Engineer: The target is a DUF4230 domain-containing protein from Clostridium.

Target sequence: MINEIKDVNKLIPLEIELSETLTVDNTYFNLDIFKKSKKITFFANCSYSIDFSTLSTNNIKIDNSNKEIYITIPKIDIFSIDIDENKTIYGDTEVGLLRFGDLKLSSEEINEIYINANDMFSKKMNNQDFYTQTLKNAENSLESLLFNLTGEHYDINLTLS

Starting minibinder: MKKKKFTKEMIVQLIIAFAAFYGKYYKDGKYYKSPNGGRFDPFDKYLEEIIKPLKELFKELEK

In silico complex, binder last:
Amino acid sequence: MINEIKDVNKLIPLEIELSETLTVDNTYFNLDIFKKSKKITFFANCSYSIDFSTLSTNNIKIDNSNKEIYITIPKIDIFSIDIDENKTIYGDTEVGLLRFGDLKLSSEEINEIYINANDMFSKKMNNQDFYTQTLKNAENSLESLLFNLTGEHYDINLTLS
Amino acid sequence: MKKKKFTKEMIVQLIIAFAAFYGKYYKDGKYYKSPNGGRFDPFDKYLEEIIKPLKELFKELEK
């Protein structure tokens, strides 16, 4: 019961597909089978969440006359980075497409590649435009909710504290 | 028509309930992505299922 309350107080207003190219060589991953670098392009579905579990009346300002509601939230979180292995491109994309098996990597080396790819996506997600779109999508969802409850349109303004 | 103004208490309870119902449908696999990738649009898909219990909550909060 208590865990369900903690897990379900989030919206996920934005999901976006991103790509990142990682260069793999013996100086970066200690890969002794490479005499020159290889490129791997990853595609990931990346999502953002807003956690409302700490929302209280102190975060709300209502102007009923102008039908405006101002809501302060503490942050937008990265919710998930989900790499789509079916879209992964090995090398420069051409004939003789390589896979991880073709790279003859140990499971530890493969894990290191995925850790680095995840970190690159996380850094790419630290992007003001994506945070702005997340807020806008959340505002639109909340405006739609209130309109469906009352038939009246309220402008919702979400801001980060 | 007799429409009640929103209070801060009502807004907090509605948003928390909305997020909870959204999380239920997201977790149950009823969520879907926009085909354009850059936009999340689960509200339109789940609106009718989510709005029914929220209308009941809103009605109770108006008392």
């Amino acid at each position: 019961m208590i865990n369900e309350i903690k897990d379900v107080n989030k919206l996920i207003p934005l999901e976006i597909e991103l790509s990142e190219t990682l260069t793999v060589d013996n100086t970066y991953f200690n890969l002794d089978i490479f005499k020159k670098s290889k490129k791997i392009t990853f595609f990931a579905n990346c999502s953002y969440s807003i956690d409302f579990s700490t929302l209280s009346t102190n975060n709300i300002k209502i102007d009923n006359s102008n039908k405006e509601i101002y809501i302060t939230i503490p942050k937008i979180d990265i919710f998930s980075i989900d790499i789509d292995e079916n879209k992964t491109i090995y090398g420069d994309t051409e004939v003789g497409l390589l896979r991880f098996g073709d790279l003859k990597l140990s499971s530890e080396e493969i894990n290191e590649i995925y850790i680095n790819a995840n970190d690159m996506f996380s850094k790419k997600m630290n992007n003001q435009d994506f945070y702005t779109q997340t807020l806008k999508n959340a505002e639109n969802s909340l405006e739609s909710l209130l309109f469906n409850l009352t038939g009246e349109h309220y402008d919702i303004n979400l801001t980060l504290s | 028509m007799k429409k009640k103004k929103f209070t801060k208490e009502m807004i907090v309870q509605l948003i928390i309930a909305f997020a909870a119902f959204y999380g239920k449908y997201y977790k149950d696999g009823k969520y879907y992505k926009s085909p354009n990738g850059g936009r999340f649009d689960p509200f339109d898909k789940y609106l009718e299922e989510i709005i029914k219990p929220l209308k009941e909550l809103f009605k109770e909060l108006e008392k």

Analyst: Nothing here is measured; every structure and every effect on binding is a model's prediction.

Engineer: In the first trial, does binding survive swapping the binder's glutamate 9 to methionine, isoleucine 16 to glutamine and phenylalanine 18 to isoleucine?

Analyst: No, it is predicted to weaken. In the binder's first helix, Phe18 rests against target Leu11, Ser141, Leu142 and Leu145, while the smaller Ile18 reaches only the last two. Binder Phe6 and Ile11 also lose target Leu146. Gln16 adds hydrogen bonds to the target backbone, but the lost packing probably outweighs them. The starting design remains the baseline.

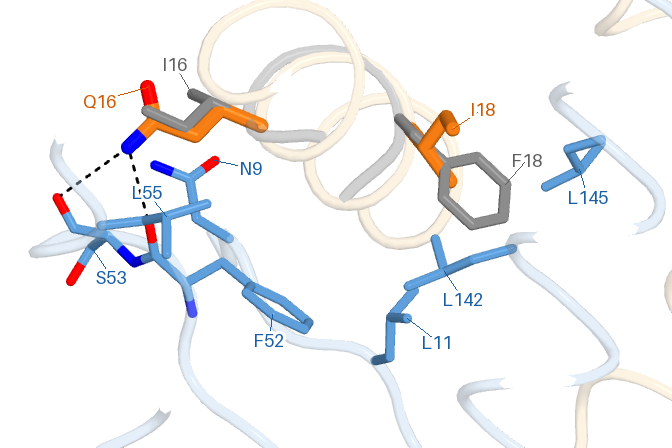
Phenylalanine 18 to isoleucine and isoleucine 16 to glutamine near target Phe52, Leu142 and Leu145, with old side chains gray, new ones orange and target residues blue. Throughout, dashed lines are the polar contacts of just the one model drawn; some don't hold up in repeat predictions, and the text doesn't count them.

Engineer: Can you tell me whether isoleucine 15 to tryptophan and tyrosine 31 to isoleucine improve affinity?

Analyst: No, predicted affinity drops. Trp15 reaches target Ile71 and Leu158 but gives up Leu55, so the large ring may fit this hydrophobic site less well. In the binder's loop, Ile31 cannot make Tyr31's hydrogen bond to target Glu15. Either swap could be responsible.

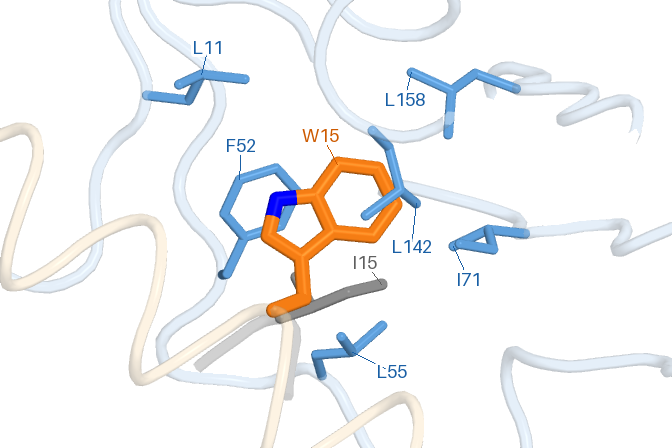
Isoleucine 15 to tryptophan among target Phe52, Leu55, Ile71, Leu142 and Leu158.

Engineer: Will the target be bound less tightly after phenylalanine 6 to arginine, lysine 8 to threonine and phenylalanine 43 to leucine?

Analyst: Yes, far less tightly, by prediction. Phe6, just before the first helix, lies against target Leu146, Thr150 and Tyr154, with a backbone hydrogen bond to Asn64. Arg6 holds none of these, suggesting that a charge suits this largely nonpolar patch poorly. Thr8 keeps its contacts, and Leu43 trades target Ser144 for Ser141.

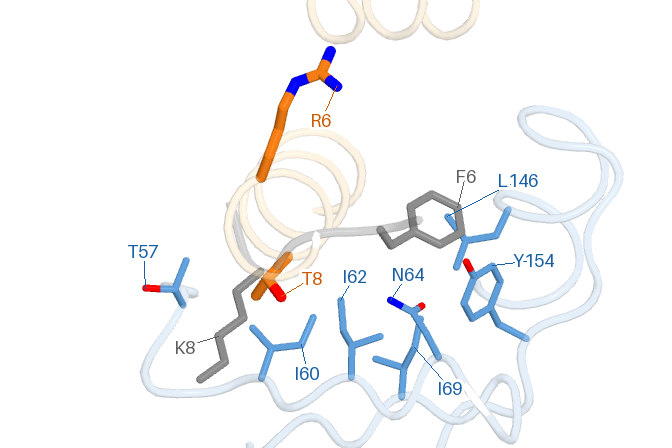
Lysine 8 to threonine and phenylalanine 6 to arginine near target Ile60, Ile62, Leu146 and Tyr154.

Engineer: Do lysine 8 to glutamate and isoleucine 16 to asparagine sacrifice binding strength?

Analyst: No, computed strength is about the same. Glu8 meets target Thr57, Ile60 and Ile62 just as Lys8 does, so the side chain's carbon stem probably matters more than its charge. Binder position 16 only grazes the target either way. The baseline stays.

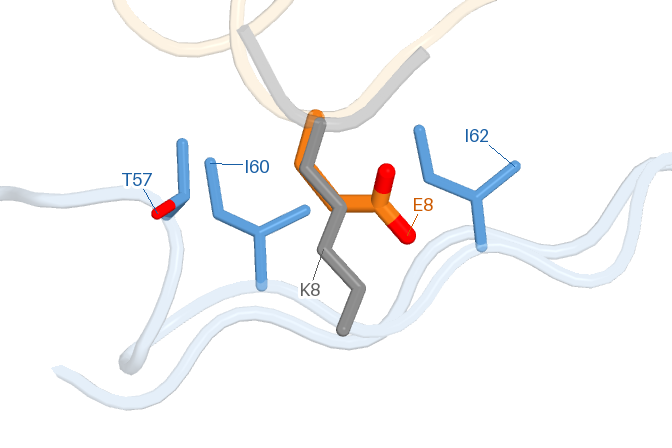
Lysine 8 to glutamate beside target Thr57, Ile60 and Ile62.

Engineer: Does binding come through alanine 19 to aspartate and tyrosine 22 to serine intact?

Analyst: No, the model has it weakening. Ala19 nestles against target Asn9, Lys10, Leu11 and Phe52. Asp19 gains backbone hydrogen bonds there but brings a negative charge near target Asp51. One helical turn along, Ser22 loses both Tyr22's contact with target Ile12 and its hydrogen bond to that residue's backbone. Both costs are plausible.

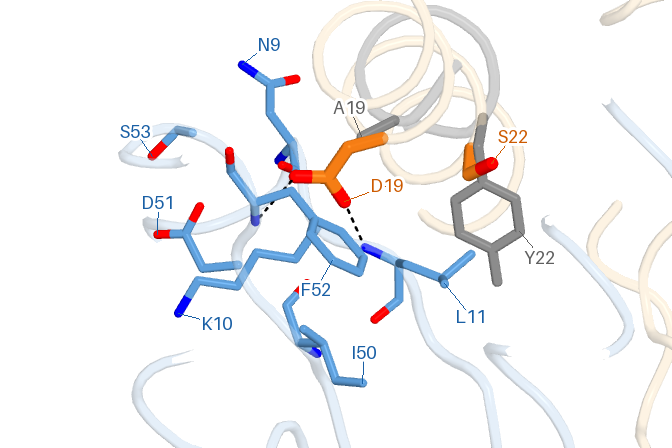
Alanine 19 to aspartate and tyrosine 22 to serine near target Leu11, Asp51 and Phe52.

Engineer: Is affinity improved by leucine 14 to arginine, lysine 33 to leucine and arginine 39 to lysine?

Analyst: No, predicted affinity falls sharply, and the binder can no longer be placed reliably, so its new contacts are unknown. In the baseline, Leu14 touches target Leu149, while binder loop positions 33 and 39 contribute little. A charge at that hydrophobic contact is the likeliest cause, though unproven.

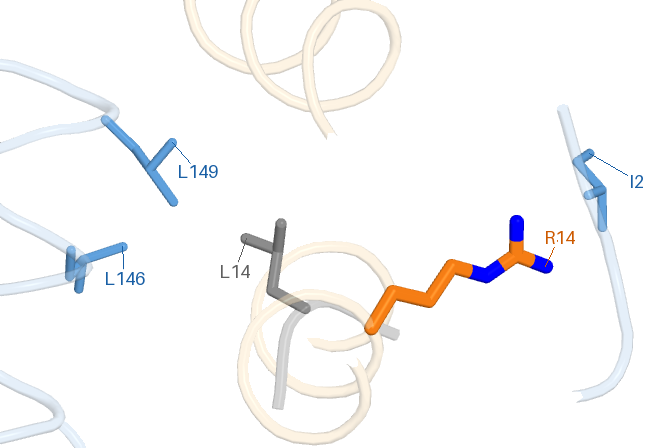
Leucine 14 to arginine near target Leu146 and Leu149.

Engineer: Is the target held less tightly with lysine 3 to arginine, isoleucine 11 to valine and tyrosine 31 to tryptophan?

Analyst: Yes, less tightly in the prediction. Arg3 loses the salt bridge to target Glu152, the shorter Val11 no longer reaches target Leu146, and Trp31 drops the hydrogen bond to target Glu15. The binder also shifts, pulling its Tyr22 off target Leu11 and Ile12. No single swap can be blamed.

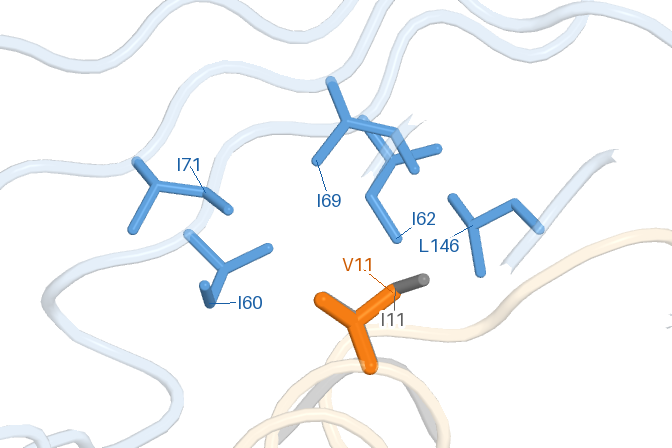
Isoleucine 11 to valine among target Ile60, Ile69 and Leu146.

Engineer: Do alanine 20 to serine and arginine 39 to leucine cost any strength?

Analyst: No, modelled strength is essentially preserved. Binder position 20 skims target Asn9 and position 39 skims target Glu15, before and after, so there is probably little to lose. Neither swap is kept.

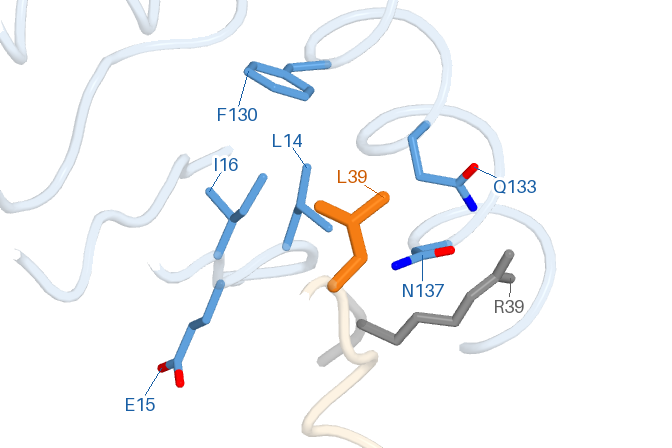
Arginine 39 to leucine near target Leu14, Glu15 and Ile16.

Engineer: Does binding survive lysine 55 to arginine and phenylalanine 58 to valine intact?

Analyst: No, it is expected to weaken. Both sit in the binder's second helix, against target Leu149. Arg55 makes only glancing contact, and Val58 loses Phe58's reach to target Thr150. Removing the ring may leave this stretch of target helix less well covered.

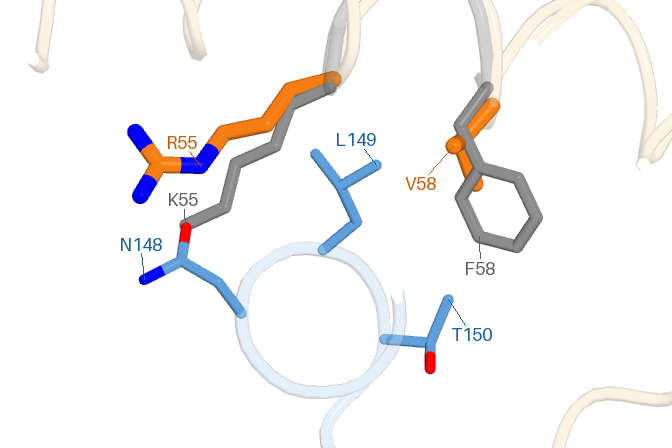
Lysine 55 to arginine and phenylalanine 58 to valine beside target Asn148, Leu149 and Thr150.

Engineer: What about glycine 23 to tyrosine together with lysine 55 to arginine: does affinity improve?

Analyst: Yes, predicted affinity improves. Gly23, in the first helix, has no side chain and hardly meets target Val8. Tyr23 spreads across target Val8, Ile12 and Phe79, plausibly covering unused hydrophobic surface. With binder Phe58 present, Arg55 now lies against target Leu149 and hydrogen-bonds to the backbone of Asn148. Both swaps enter the baseline and share the credit.

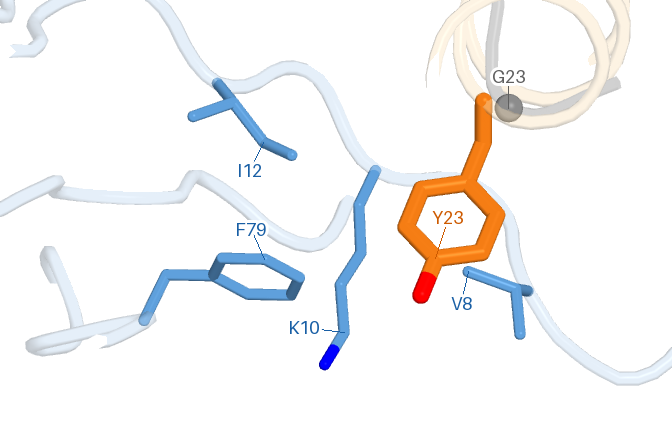
Glycine 23 to tyrosine beside target Val8, Ile12 and Phe79.

Engineer: Will the hold on the target loosen after lysine 33 to valine and arginine 39 to alanine?

Analyst: No, it is predicted to be about equally tight. Lys33 has a salt bridge to target Glu15 in this baseline, which Val33 reduces to a simple touch. Ala39's backbone hydrogen-bonds to target Ser141, and binder Phe40 gains target Ser144 and Leu145. These changes may cancel, and the baseline stands.

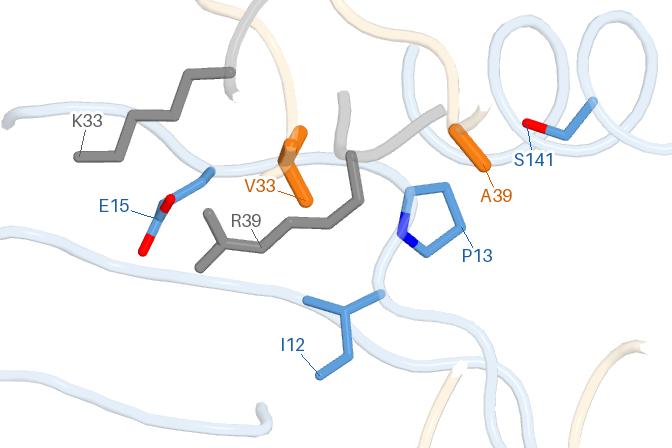
Arginine 39 to alanine and lysine 33 to valine near target Pro13, Glu15 and Ser141.

Engineer: Is strength sacrificed by threonine 7 to valine and lysine 8 to phenylalanine?

Analyst: Yes, predicted strength falls heavily, and no dependable binding position emerges. In the baseline, Thr7 just brushes target Ile62, while Lys8 lies along target Thr57, Ile60 and Ile62. A rigid ring may not fit where flexible lysine or glutamate does, or Val7 may destabilize the start of the helix. The contacts cannot settle it.

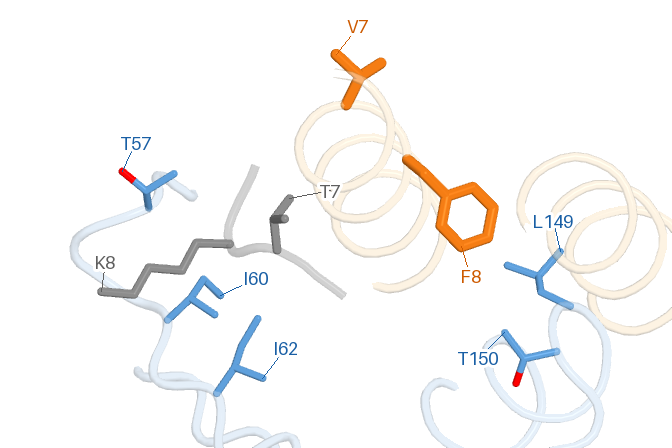
Lysine 8 to phenylalanine and threonine 7 to valine, laid onto the earlier design's pose, near target Thr57, Ile60 and Ile62.

Engineer: Does binding withstand glutamate 9 to arginine, tyrosine 31 to histidine and glycine 37 to alanine?

Analyst: Yes, it is predicted to stay about level. Binder position 9 only skirts target Thr57 with either charge, and His31 just grazes target Glu15. Ala37 loses Gly37's backbone hydrogen bond to that glutamate, but binder Tyr26 gains a hydrogen bond to it, perhaps compensating. Nothing is carried forward.

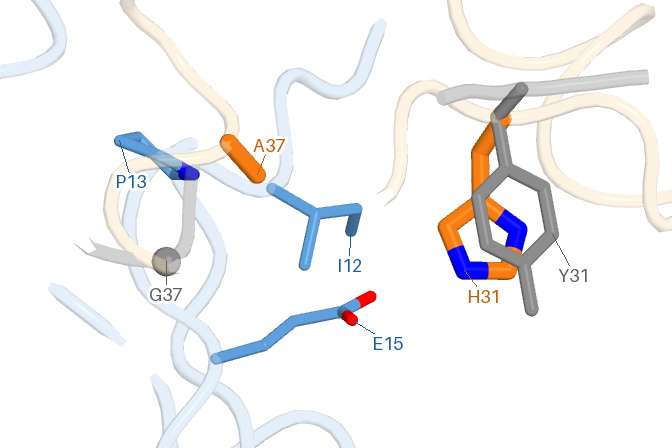
Glycine 37 to alanine and tyrosine 31 to histidine near target Pro13 and Glu15, with the old binder laid onto the new pose.

Engineer: Can you tell me whether phenylalanine 6 to leucine, isoleucine 16 to lysine and leucine 54 to methionine raise affinity?

Analyst: Yes, computed affinity rises. Leu6 loses the hydrogen bond to target Asn64 but, unlike arginine, keeps target Leu146, Thr150 and Tyr154. Lys16 retains isoleucine's contacts and adds hydrogen bonds, including to the backbone of target Ser53 and Leu55; its long, amine-tipped chain seems suited to that loop. Met54 touches target Leu149 as well as Leu145. All three join the baseline, their separate effects unknown.

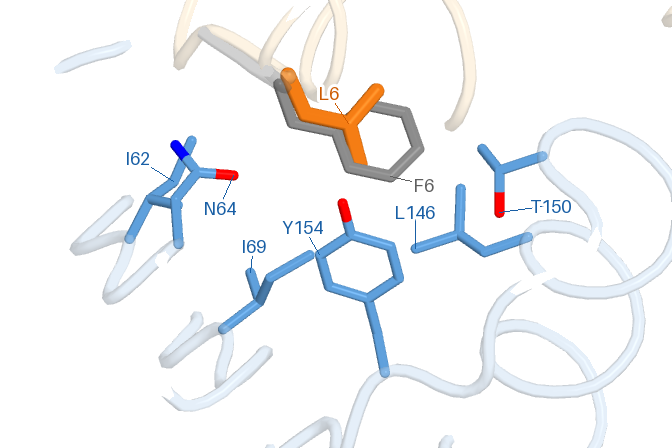
Phenylalanine 6 to leucine among target Asn64, Leu146, Thr150 and Tyr154.

Engineer: Will the target be bound less tightly after valine 12 to serine, lysine 16 to serine and alanine 19 to tyrosine?

Analyst: Yes, much less tightly, according to the model. Ser12 largely gives up Val12's seat against target Leu55, Ser56, Thr57 and Ile60, and Ser16 loses all of lysine's steady contacts. Bulky Tyr19 leaves target Asn9 and Lys10 for Phe52 and Leu142. Together they probably spoil the first helix's fit.

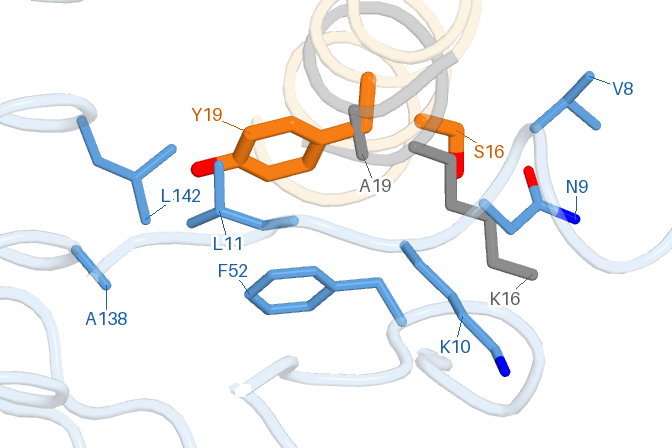
Alanine 19 to tyrosine and lysine 16 to serine near target Asn9, Lys10, Phe52 and Leu142.

Engineer: Do tyrosine 22 to glutamine and arginine 39 to alanine sacrifice strength?

Analyst: No, predicted strength improves. Gln22 loses some contact with target Ile12 but, unlike serine, keeps the hydrogen bond to its backbone. Ala39 settles against target Leu14 and Ile16, where Arg39 has no steady contact, and binder Lys33 gains a salt bridge to target Asp82. The loop may now sit closer, though Ala39 brought no gain alongside Val33. Both swaps are kept.

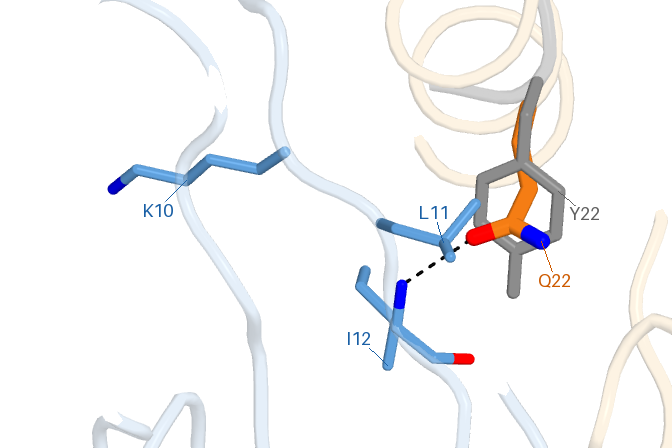
Tyrosine 22 to glutamine beside target Lys10, Leu11 and Ile12.

Engineer: Which design is best overall?

Analyst: That last one, predicted to bind far better than the start, with a confidently modelled interface. It carries Leu6, Lys16, Gln22, Tyr23, Ala39, Met54 and Arg55.

Final sequence: MKKKKLTKEMIVQLIKAFAAFQYKYYKDGKYYKSPNGGAFDPFDKYLEEIIKPMRELFKELEK

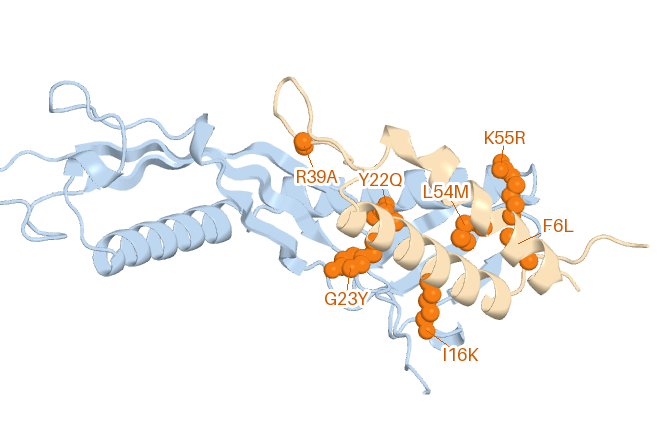
The whole final complex, with the target pale blue, the binder pale orange and side chains that differ from the start as orange spheres.

Engineer: So what does this target want from a binder?

Analyst: The predictions favor a hydrophobic face built from binder Leu6, Ile11, Val12, Leu14, Ile15 and Phe18, covering target Phe52, Leu55, Ile60 and the helix from Leu142 to Leu149. Binder Met54 and Phe58 extend that cover, while Tyr23 and Tyr26 provide rings against target Phe79.

Around it, they favor long polar side chains that reach the target's backbone, as Lys16 and Gln22 do, a flexible one at binder position 8, and small ones at 19 and perhaps 39.

Because the swaps came in groups, the warnings are inferences. The predictions argue against charges at binder positions 6, 14 and 19, large rings at 8, 15 and 19, and trimming the hydrophobic side chains at 11, 12, 18 and 58.